# Shaping a minibinder against ribonuclease VapC

The target is ribonuclease VapC from Actinomycetota, a member of a family of bacterial RNA-cleaving toxins.

Target sequence: MIVVDASAIANMLVYADGRGRKARAIMGRDTEWAAPEHWKAEVFSVLRGLVLGGKLTHDHGAGALSRIPRLGVDHVSLDPLLPRMWQLRSAVSGYHAAYVALAEARDLTLVTADARLARAAARYCRIELAS

Starting binder, 90 residues: SNKEEFNGLVDELAITVIIFAKKLFKGKKKVTKAELKAKMEELIGENPPKMAALLSGFLDYVMKNADKSTDYITPKEFMDLLEAYLGLLQ

Structure prediction before any mutation:
Amino acid sequence: MIVVDASAIANMLVYADGRGRKARAIMGRDTEWAAPEHWKAEVFSVLRGLVLGGKLTHDHGAGALSRIPRLGVDHVSLDPLLPRMWQLRSAVSGYHAAYVALAEARDLTLVTADARLARAAARYCRIELAS
Amino acid sequence: SNKEEFNGLVDELAITVIIFAKKLFKGKKKVTKAELKAKMEELIGENPPKMAALLSGFLDYVMKNADKSTDYITPKEFMDLLEAYLGLLQ
């Protein structure tokens, strides 16, 4: 089982090309995936940013979004993670603290396409960079 | 455009195969090629014609290109074959 962040999931959803290829290759090594319960909202936010930034057409963004309910990611409640997320607040930004807290609590590798998260999280859990 | 529609279909292929792999390999380190083929044929029969054609092409690719020295396939090999197949479609 691995923890998968929104950047890795978004890259897997969006393209059959090199961006998607690397995310699928890394994530496909372990087909059991976990994420914090808000992961769908974070993937939505990534897709929105790609569309508004001109990186993805509206139709491709909508297509990627429609596939989220089918991924079968095991979502985890934030409630038990909140104390550790608070402890991490200065080291790991935004929603990323939930992914790091989950990976640390379950002794799982965190897969991310975000190099900044990978660097910030490396002292807390095992990281696999999918970019 | 036709390119955008095809890219959307290829993205759907990739996700459909990933979801299939998660179910096929759940709690398993490997499966037989015969089990994979039987389950993929069920998946093909459950999909609309355009997706069924892509899934059938992928199954043929897997059966042709999987390691011939064993009757088994691992999640890693299966996903590597998916990536190779997607590369051919682009």

The site on the target combines nonpolar residues (Met12, Leu13, Trp33, Leu71), small ones (Ala16, Ala25, Gly28, Thr31, Gly72) and arginines (Arg21, Arg24, Arg29, Arg67, Arg70). The binder faces it with helices 1 and 4.

All structures and substitution effects here are computed predictions, not measurements. Each design is made from, and compared with, the best so far, called the reference.

## Design 1: I18Y

Binder Ile18, on helix 1, rests against target Met12, Arg24 and Trp33. In predicted binding, is I18Y an improvement or a regression?

Result: A large regression. No reliable bound arrangement emerges. Tyrosine may be too bulky and rigid for the space that isoleucine fills.

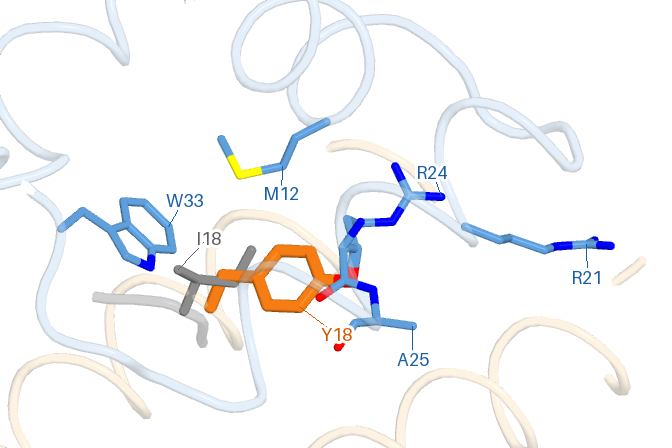
I18Y beside target Met12, Arg24 and Trp33, with the old side chain gray, the new one orange and target residues blue. Each close-up shows one of several predicted models, with close polar atoms joined by dashes; only those that persist from model to model count as bonds in the text.

## Design 2: E12R+I19A

On binder helix 1, Glu12 forms salt bridges with target Arg67 and Arg70, and Ile19 leans on that same Arg70. Does E12R+I19A improve modelled binding, or is it a liability?

Result: It's a severe liability. The binder's placement becomes uncertain. Charge repulsion at position 12 and lost packing at 19 are both plausible, but cannot be separated here.

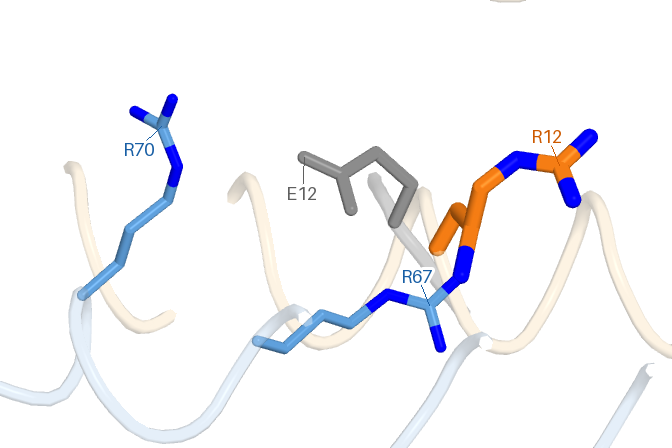
E12R beside target Arg67 and Arg70.

## Design 3: I19F

An aromatic ring replaces binder Ile19, the neighbor of target Arg70. Where is I19F predicted to land relative to the reference?

Result: Below it. There is no dependable pose to inspect. Since phenylalanine is also nonpolar, shape probably matters at this position.

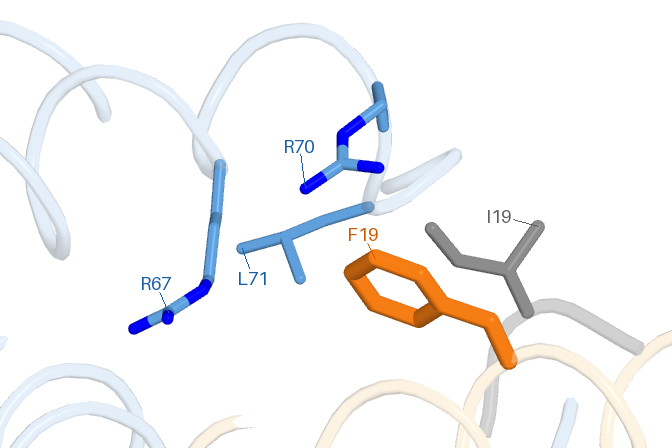
I19F with target Arg67, Arg70 and Leu71.

## Design 4: A66S+Q90N

Binder Ala66, in a loop, has no consistent target contact, while the terminal Gln90 touches target Ala16 and hydrogen-bonds to its backbone. What happens to predicted affinity with A66S+Q90N?

Result: It holds steady, and the reference stays. Neither new residue engages the target consistently, and binder Ala14 leaves target Arg24. The lost contacts appear dispensable.

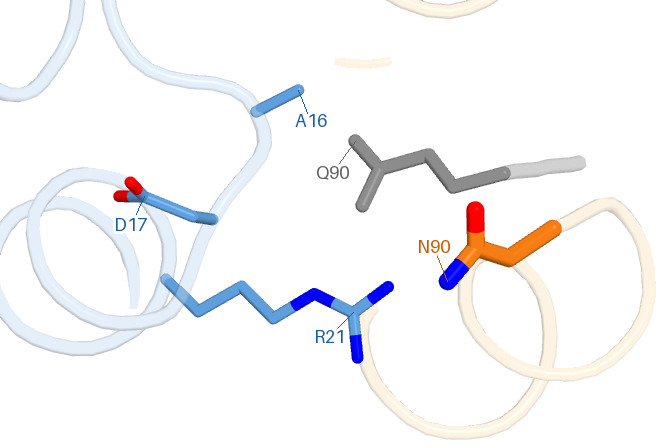
Q90N near target Ala16, Asp17 and Arg21.

## Design 5: I19H

Binder Ile19, lying against target Arg70, becomes histidine. Would computed binding suffer with I19H?

Result: Yes, badly. The complex cannot be modelled with confidence. Histidine fares worse than phenylalanine, perhaps because it adds polarity to an already awkward ring shape.

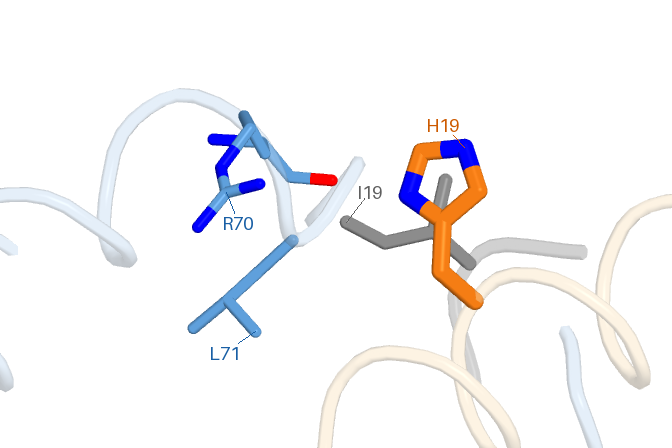
I19H beside target Arg70 and Leu71.

## Design 6: E12D+F25W

Binder Glu12 pairs with target Arg67 and Arg70, and binder Phe25, further along helix 1, grazes target Thr31. Would E12D+F25W help or hurt the predicted interaction?

Result: Neither, really, so neither substitution is kept. Asp12 holds only the bridge to Arg67, and Trp25 still just brushes Thr31. Binder Ala14 and Gln90 lose their contacts. Keeping a negative charge at position 12 may be enough.

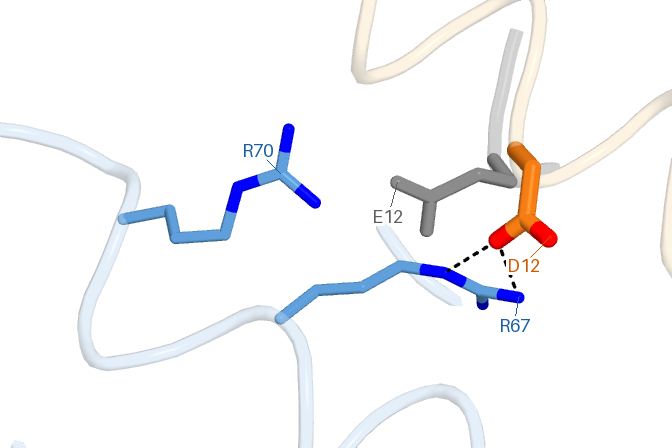
E12D with target Arg67 and Arg70.

## Design 7: E4D+I19K

Binder Glu4, early in helix 1, scarcely reaches target Thr57, while binder Ile19 meets target Arg70. For modelled binding, is E4D+I19K an improvement or a regression?

Result: A large regression, with no trustworthy pose. A positive lysine beside Arg70 is the likelier cause, although the substitutions are not tested separately.

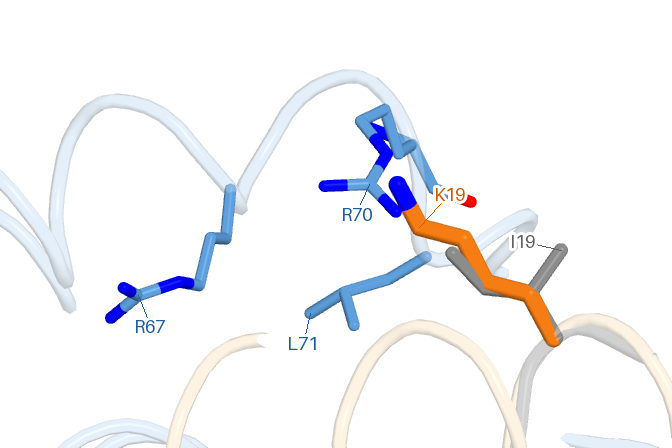
I19K, overlaid on the reference pose, with target Arg67, Arg70 and Leu71.

## Design 8: E4P+P75V

Binder Glu4 skims target Thr57, and binder Pro75, on helix 4, skims target Gly28 and Thr31. Does E4P+P75V improve predicted binding, or is it a liability?

Result: Neither; it's neutral and is not carried forward. Pro4 has no stable contact, and Val75 lightly touches target Gly28 and Arg29. Binder Ile15 parts from target Met12, and binder Gln90 from target Ala16. Both substituted positions seem peripheral.

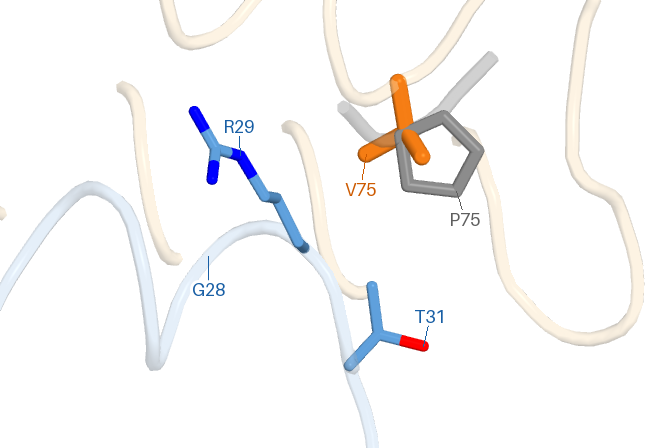
P75V near target Gly28, Arg29 and Thr31.

## Design 9: D11F+I18M

Binder Asp11, on helix 1, has glancing contact with target Leu13 through Ala16 and Arg67. Binder Ile18 sits against target Met12, Arg24 and Trp33. Where does D11F+I18M land in predicted binding?

Result: On par with the reference, which stays. Phe11 lies against target Leu13, Val14 and Tyr15, Met18 retains isoleucine's partners, and binder Gln90 disengages. Flexible methionine apparently fits where tyrosine does not.

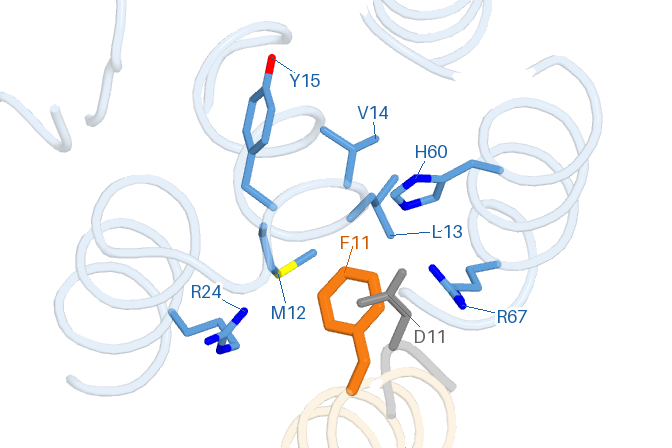
D11F among target residues including Leu13, Val14, Tyr15 and Arg67.

## Design 10: Q90N

Binder Gln90, which touches and hydrogen-bonds to target Ala16, is now shortened on its own. What happens to computed affinity with Q90N?

Result: It holds steady, leaving the reference unchanged. Asn90 merely grazes target Arg21. Binder Glu83 gains a salt bridge to that arginine and loses its packing against target Arg24. The terminal hydrogen bond probably contributes little.

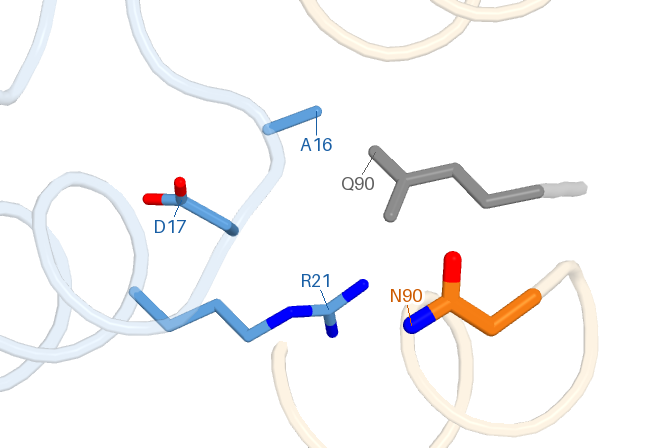
Q90N with target Ala16, Asp17 and Arg21.

## Design 11: E83D

Binder Glu83, on helix 4, lies against target Arg21 and Arg24, forming a salt bridge with the latter. Would predicted binding suffer with E83D?

Result: No, it holds steady, and the reference keeps Glu83. Asp83 contacts only Arg21, and binder Gln90 loses its hydrogen bond. A salt bridge from position 83 seems unnecessary.

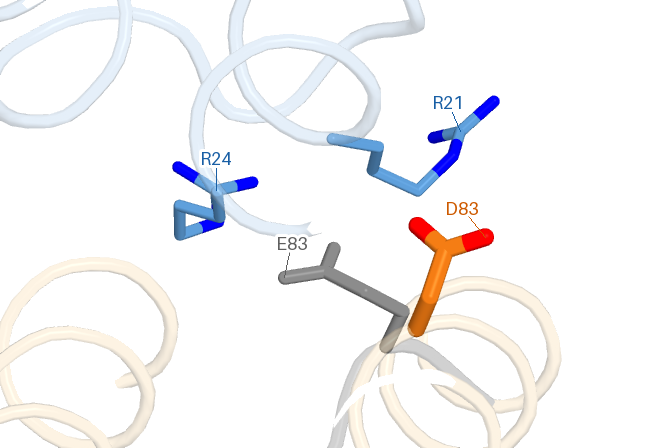
E83D beside target Arg21 and Arg24.

## Design 12: I18E+I19F

Binder Ile18 contacts target Met12, Arg24 and Trp33, and binder Ile19 contacts target Arg70. Would I18E+I19F help or hurt the modelled interaction?

Result: Hurt, greatly. No convincing pose is found. The drop exceeds that of I19F alone, suggesting a cost to placing a charge against Met12 and Trp33, even with Arg24 nearby.

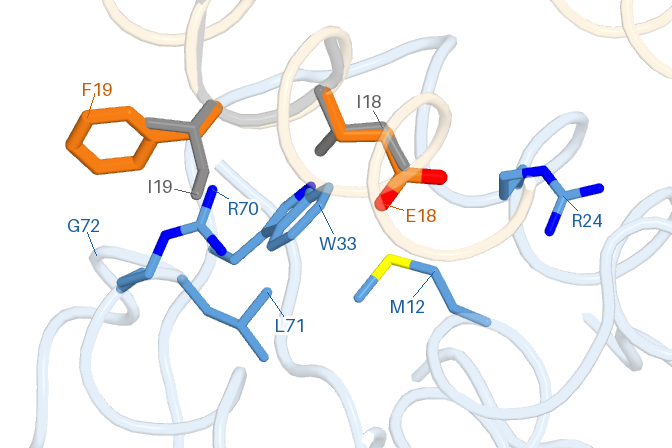
I18E+I19F, overlaid on the reference pose, with target Met12, Arg24, Trp33 and Arg70.

## Design 13: I19F+A21F

On binder helix 1, Ile19 rests on target Arg70, and Ala21 only just reaches target Thr31. In computed binding, is I19F+A21F an improvement or a regression?

Result: A regression, with the binder's position uncertain. The outcome resembles I19F alone, so Phe21 offers no evident rescue.

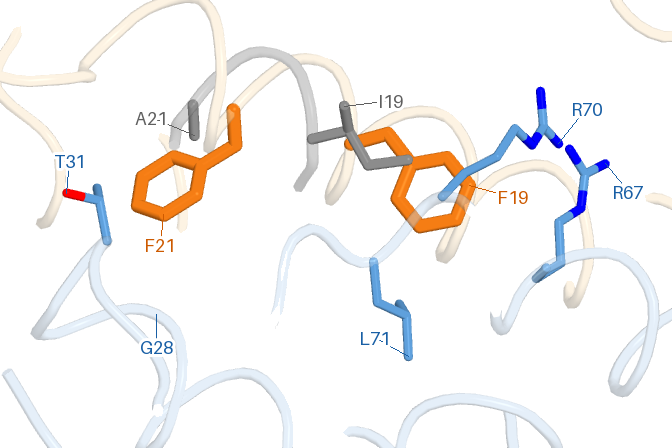
I19F+A21F with target Gly28, Thr31, Arg67, Arg70 and Leu71.

## Design 14: I15M+K22Q

Binder Ile15, on helix 1, nestles against target Met12, Leu13 and Arg67. Binder Lys22 touches target Thr31, Trp33 and Gly72, hydrogen-bonding to the Thr31 backbone. Does I15M+K22Q improve predicted binding, or is it a liability?

Result: It improves predicted binding and becomes the reference. Met15 contacts target Leu13, Arg67 and Leu71. Gln22 stays against Trp33 and Gly72, now bonding to the Gly72 backbone. The backbone of binder Gly27 gains a hydrogen bond to target Glu32, while binder Gln90 lets go. Shedding a positive charge near an arginine-rich surface may help, as may methionine's flexibility, but neither substitution can be credited alone.

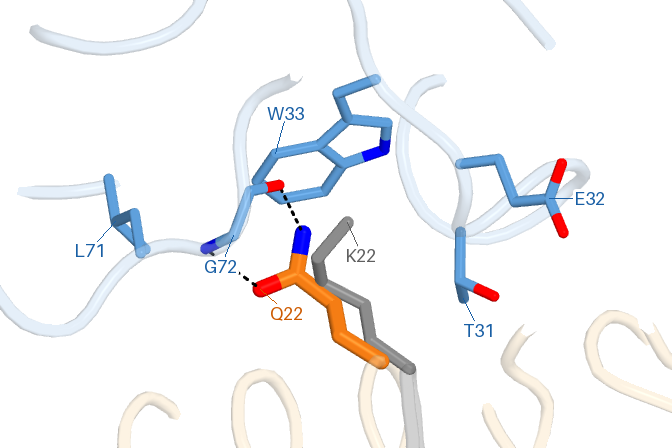
K22Q with target Thr31, Glu32, Trp33 and Gly72.

## Design 15: M79H

Binder Met79, on helix 4, lies over target Gly28. Where is M79H expected to land relative to the new reference?

Result: Above it, and it is carried forward. His79 fits against target Ala25, Gly28 and Arg29 and hydrogen-bonds to the Ala25 backbone. Small target residues leave the backbone accessible here, which probably suits a polar ring.

The pose also shifts. Binder Asp11 gains contact with target Ala16 and a salt bridge to target Arg24. Binder Met15 trades target Leu13 and Arg67 for Met12, and binder Glu12 loses its bridge to target Arg70.

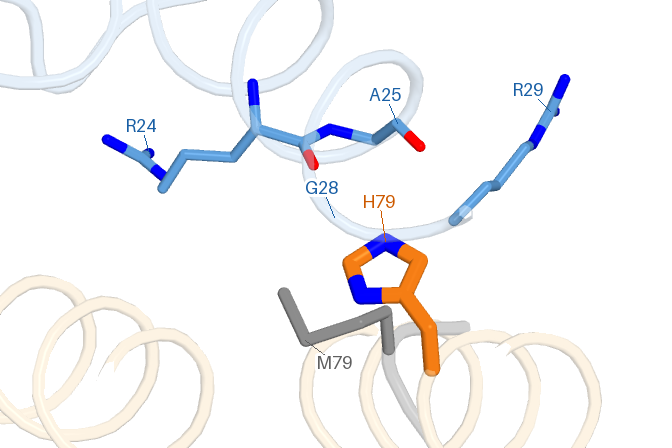
M79H with target Arg24, Ala25, Gly28 and Arg29.

## Design 16: H79L

Binder His79 covers target Ala25, Gly28 and Arg29 and bonds to the Ala25 backbone. What happens to modelled affinity with H79L?

Result: It falls sharply, so His79 stays. Leu79 touches only Gly28, and the pose moves again. Binder Asp11 and Met15 lose their respective bridge and packing with target Arg24, and binder Ile19 leaves target Leu71. Renewed packing by binder Met15 and Ile18 does not compensate. Like methionine, leucine cannot donate a side-chain hydrogen bond, which may be what anchors the histidine pose.

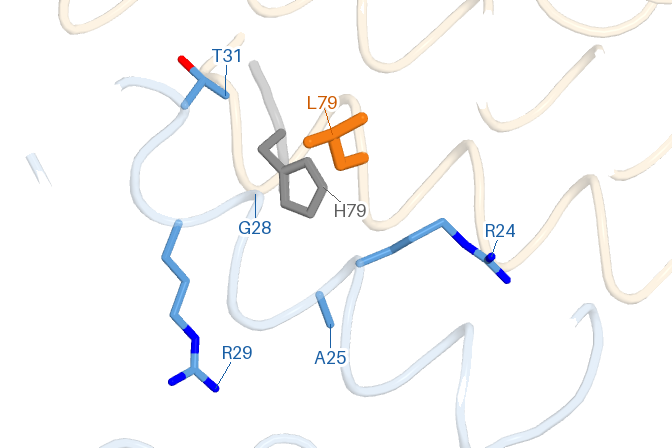
H79L with target Ala25, Gly28, Arg29 and Thr31.

## Design 17: E83Q

In the current reference, binder Glu83 rests on target Ala25 without a salt bridge. Would predicted binding suffer with E83Q?

Result: No, it actually improves, giving a new reference. Gln83 touches the same alanine, so the contacts do not explain the gain. A neutral amide may be easier to shield from water than an unpaired charge, which also fits the earlier lack of benefit from aspartate.

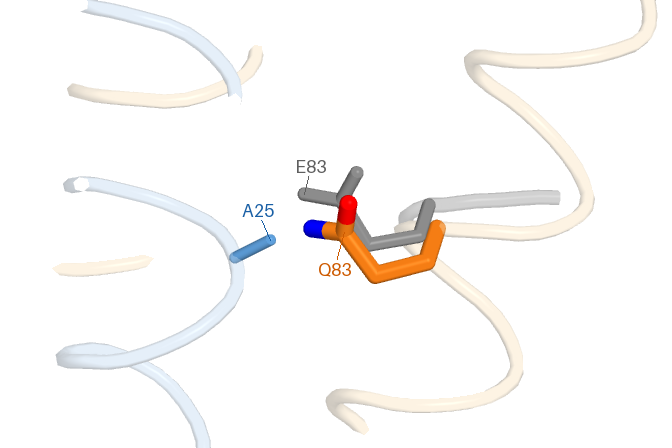
E83Q beside target Ala25.

## Design 18: D11E

Binder Asp11 now contacts target Ala16 and Arg24, with a salt bridge to the arginine. Would D11E help or hurt the computed interaction?

Result: Help, and the substitution is kept. Glu11 preserves those contacts and adds a salt bridge to target Arg67. Its extra methylene probably supplies the reach.

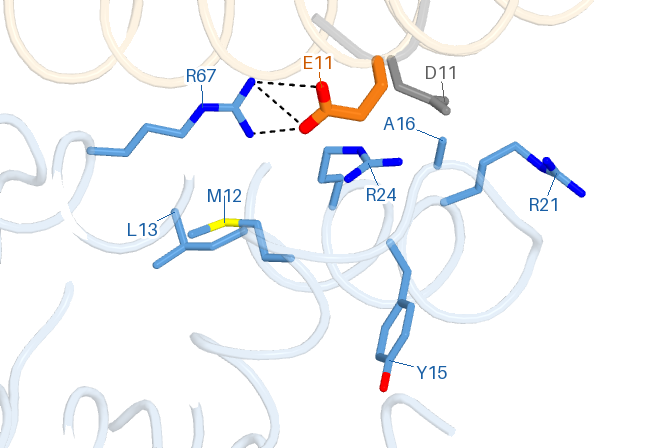
D11E among target residues including Ala16, Arg24 and Arg67.

## What this target wants from a binder

The overall best is design 18, carrying D11E+I15M+K22Q+M79H+E83Q. Its predicted binding is far better than the starting binder's, and its interface is modelled with confidence.

Final sequence: SNKEEFNGLVEELAMTVIIFAQKLFKGKKKVTKAELKAKMEELIGENPPKMAALLSGFLDYVMKNADKSTDYITPKEFHDLLQAYLGLLQ

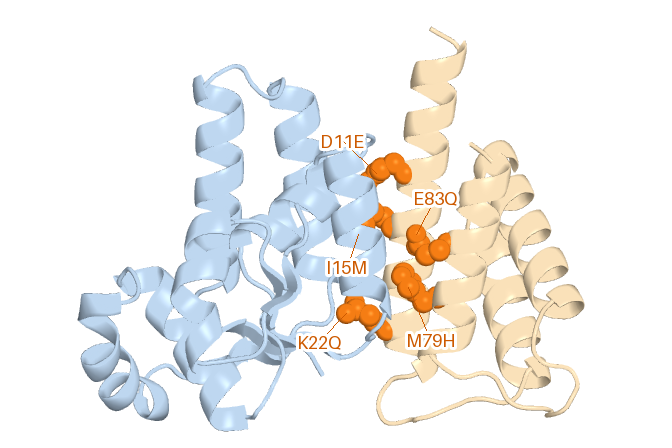
The whole final complex, with the target pale blue, the binder pale orange and side chains that differ from the start as orange spheres.

On binder helix 1, the predictions favor a nonpolar center with polar flanks. Met15 meets target Met12, Arg24 and Arg67; Ile18 meets target Arg24 and Trp33; and Ile19 meets target Leu71. On one flank, a long acidic side chain at position 11 spans target Arg24 and Arg67. On the other, binder Gln22 hydrogen-bonds to the backbone of target Thr31 and Gly72, and binder Phe25 rests on that threonine. Met15 and Gln22 are supported only as a pair.

On binder helix 4, the predictions favor histidine at 79, which in the final complex bonds to the backbone of target Ala25 and Gly28, and neutral glutamine at 83. The substitutions tried at binder positions 66, 75 and 90 make little difference.

The predictions argue against tyrosine or glutamate at binder position 18, rings at 19 and leucine at 79. Positive charges facing the target's arginines, at binder positions 12 or 19, also look best avoided, although each is tested only alongside another substitution.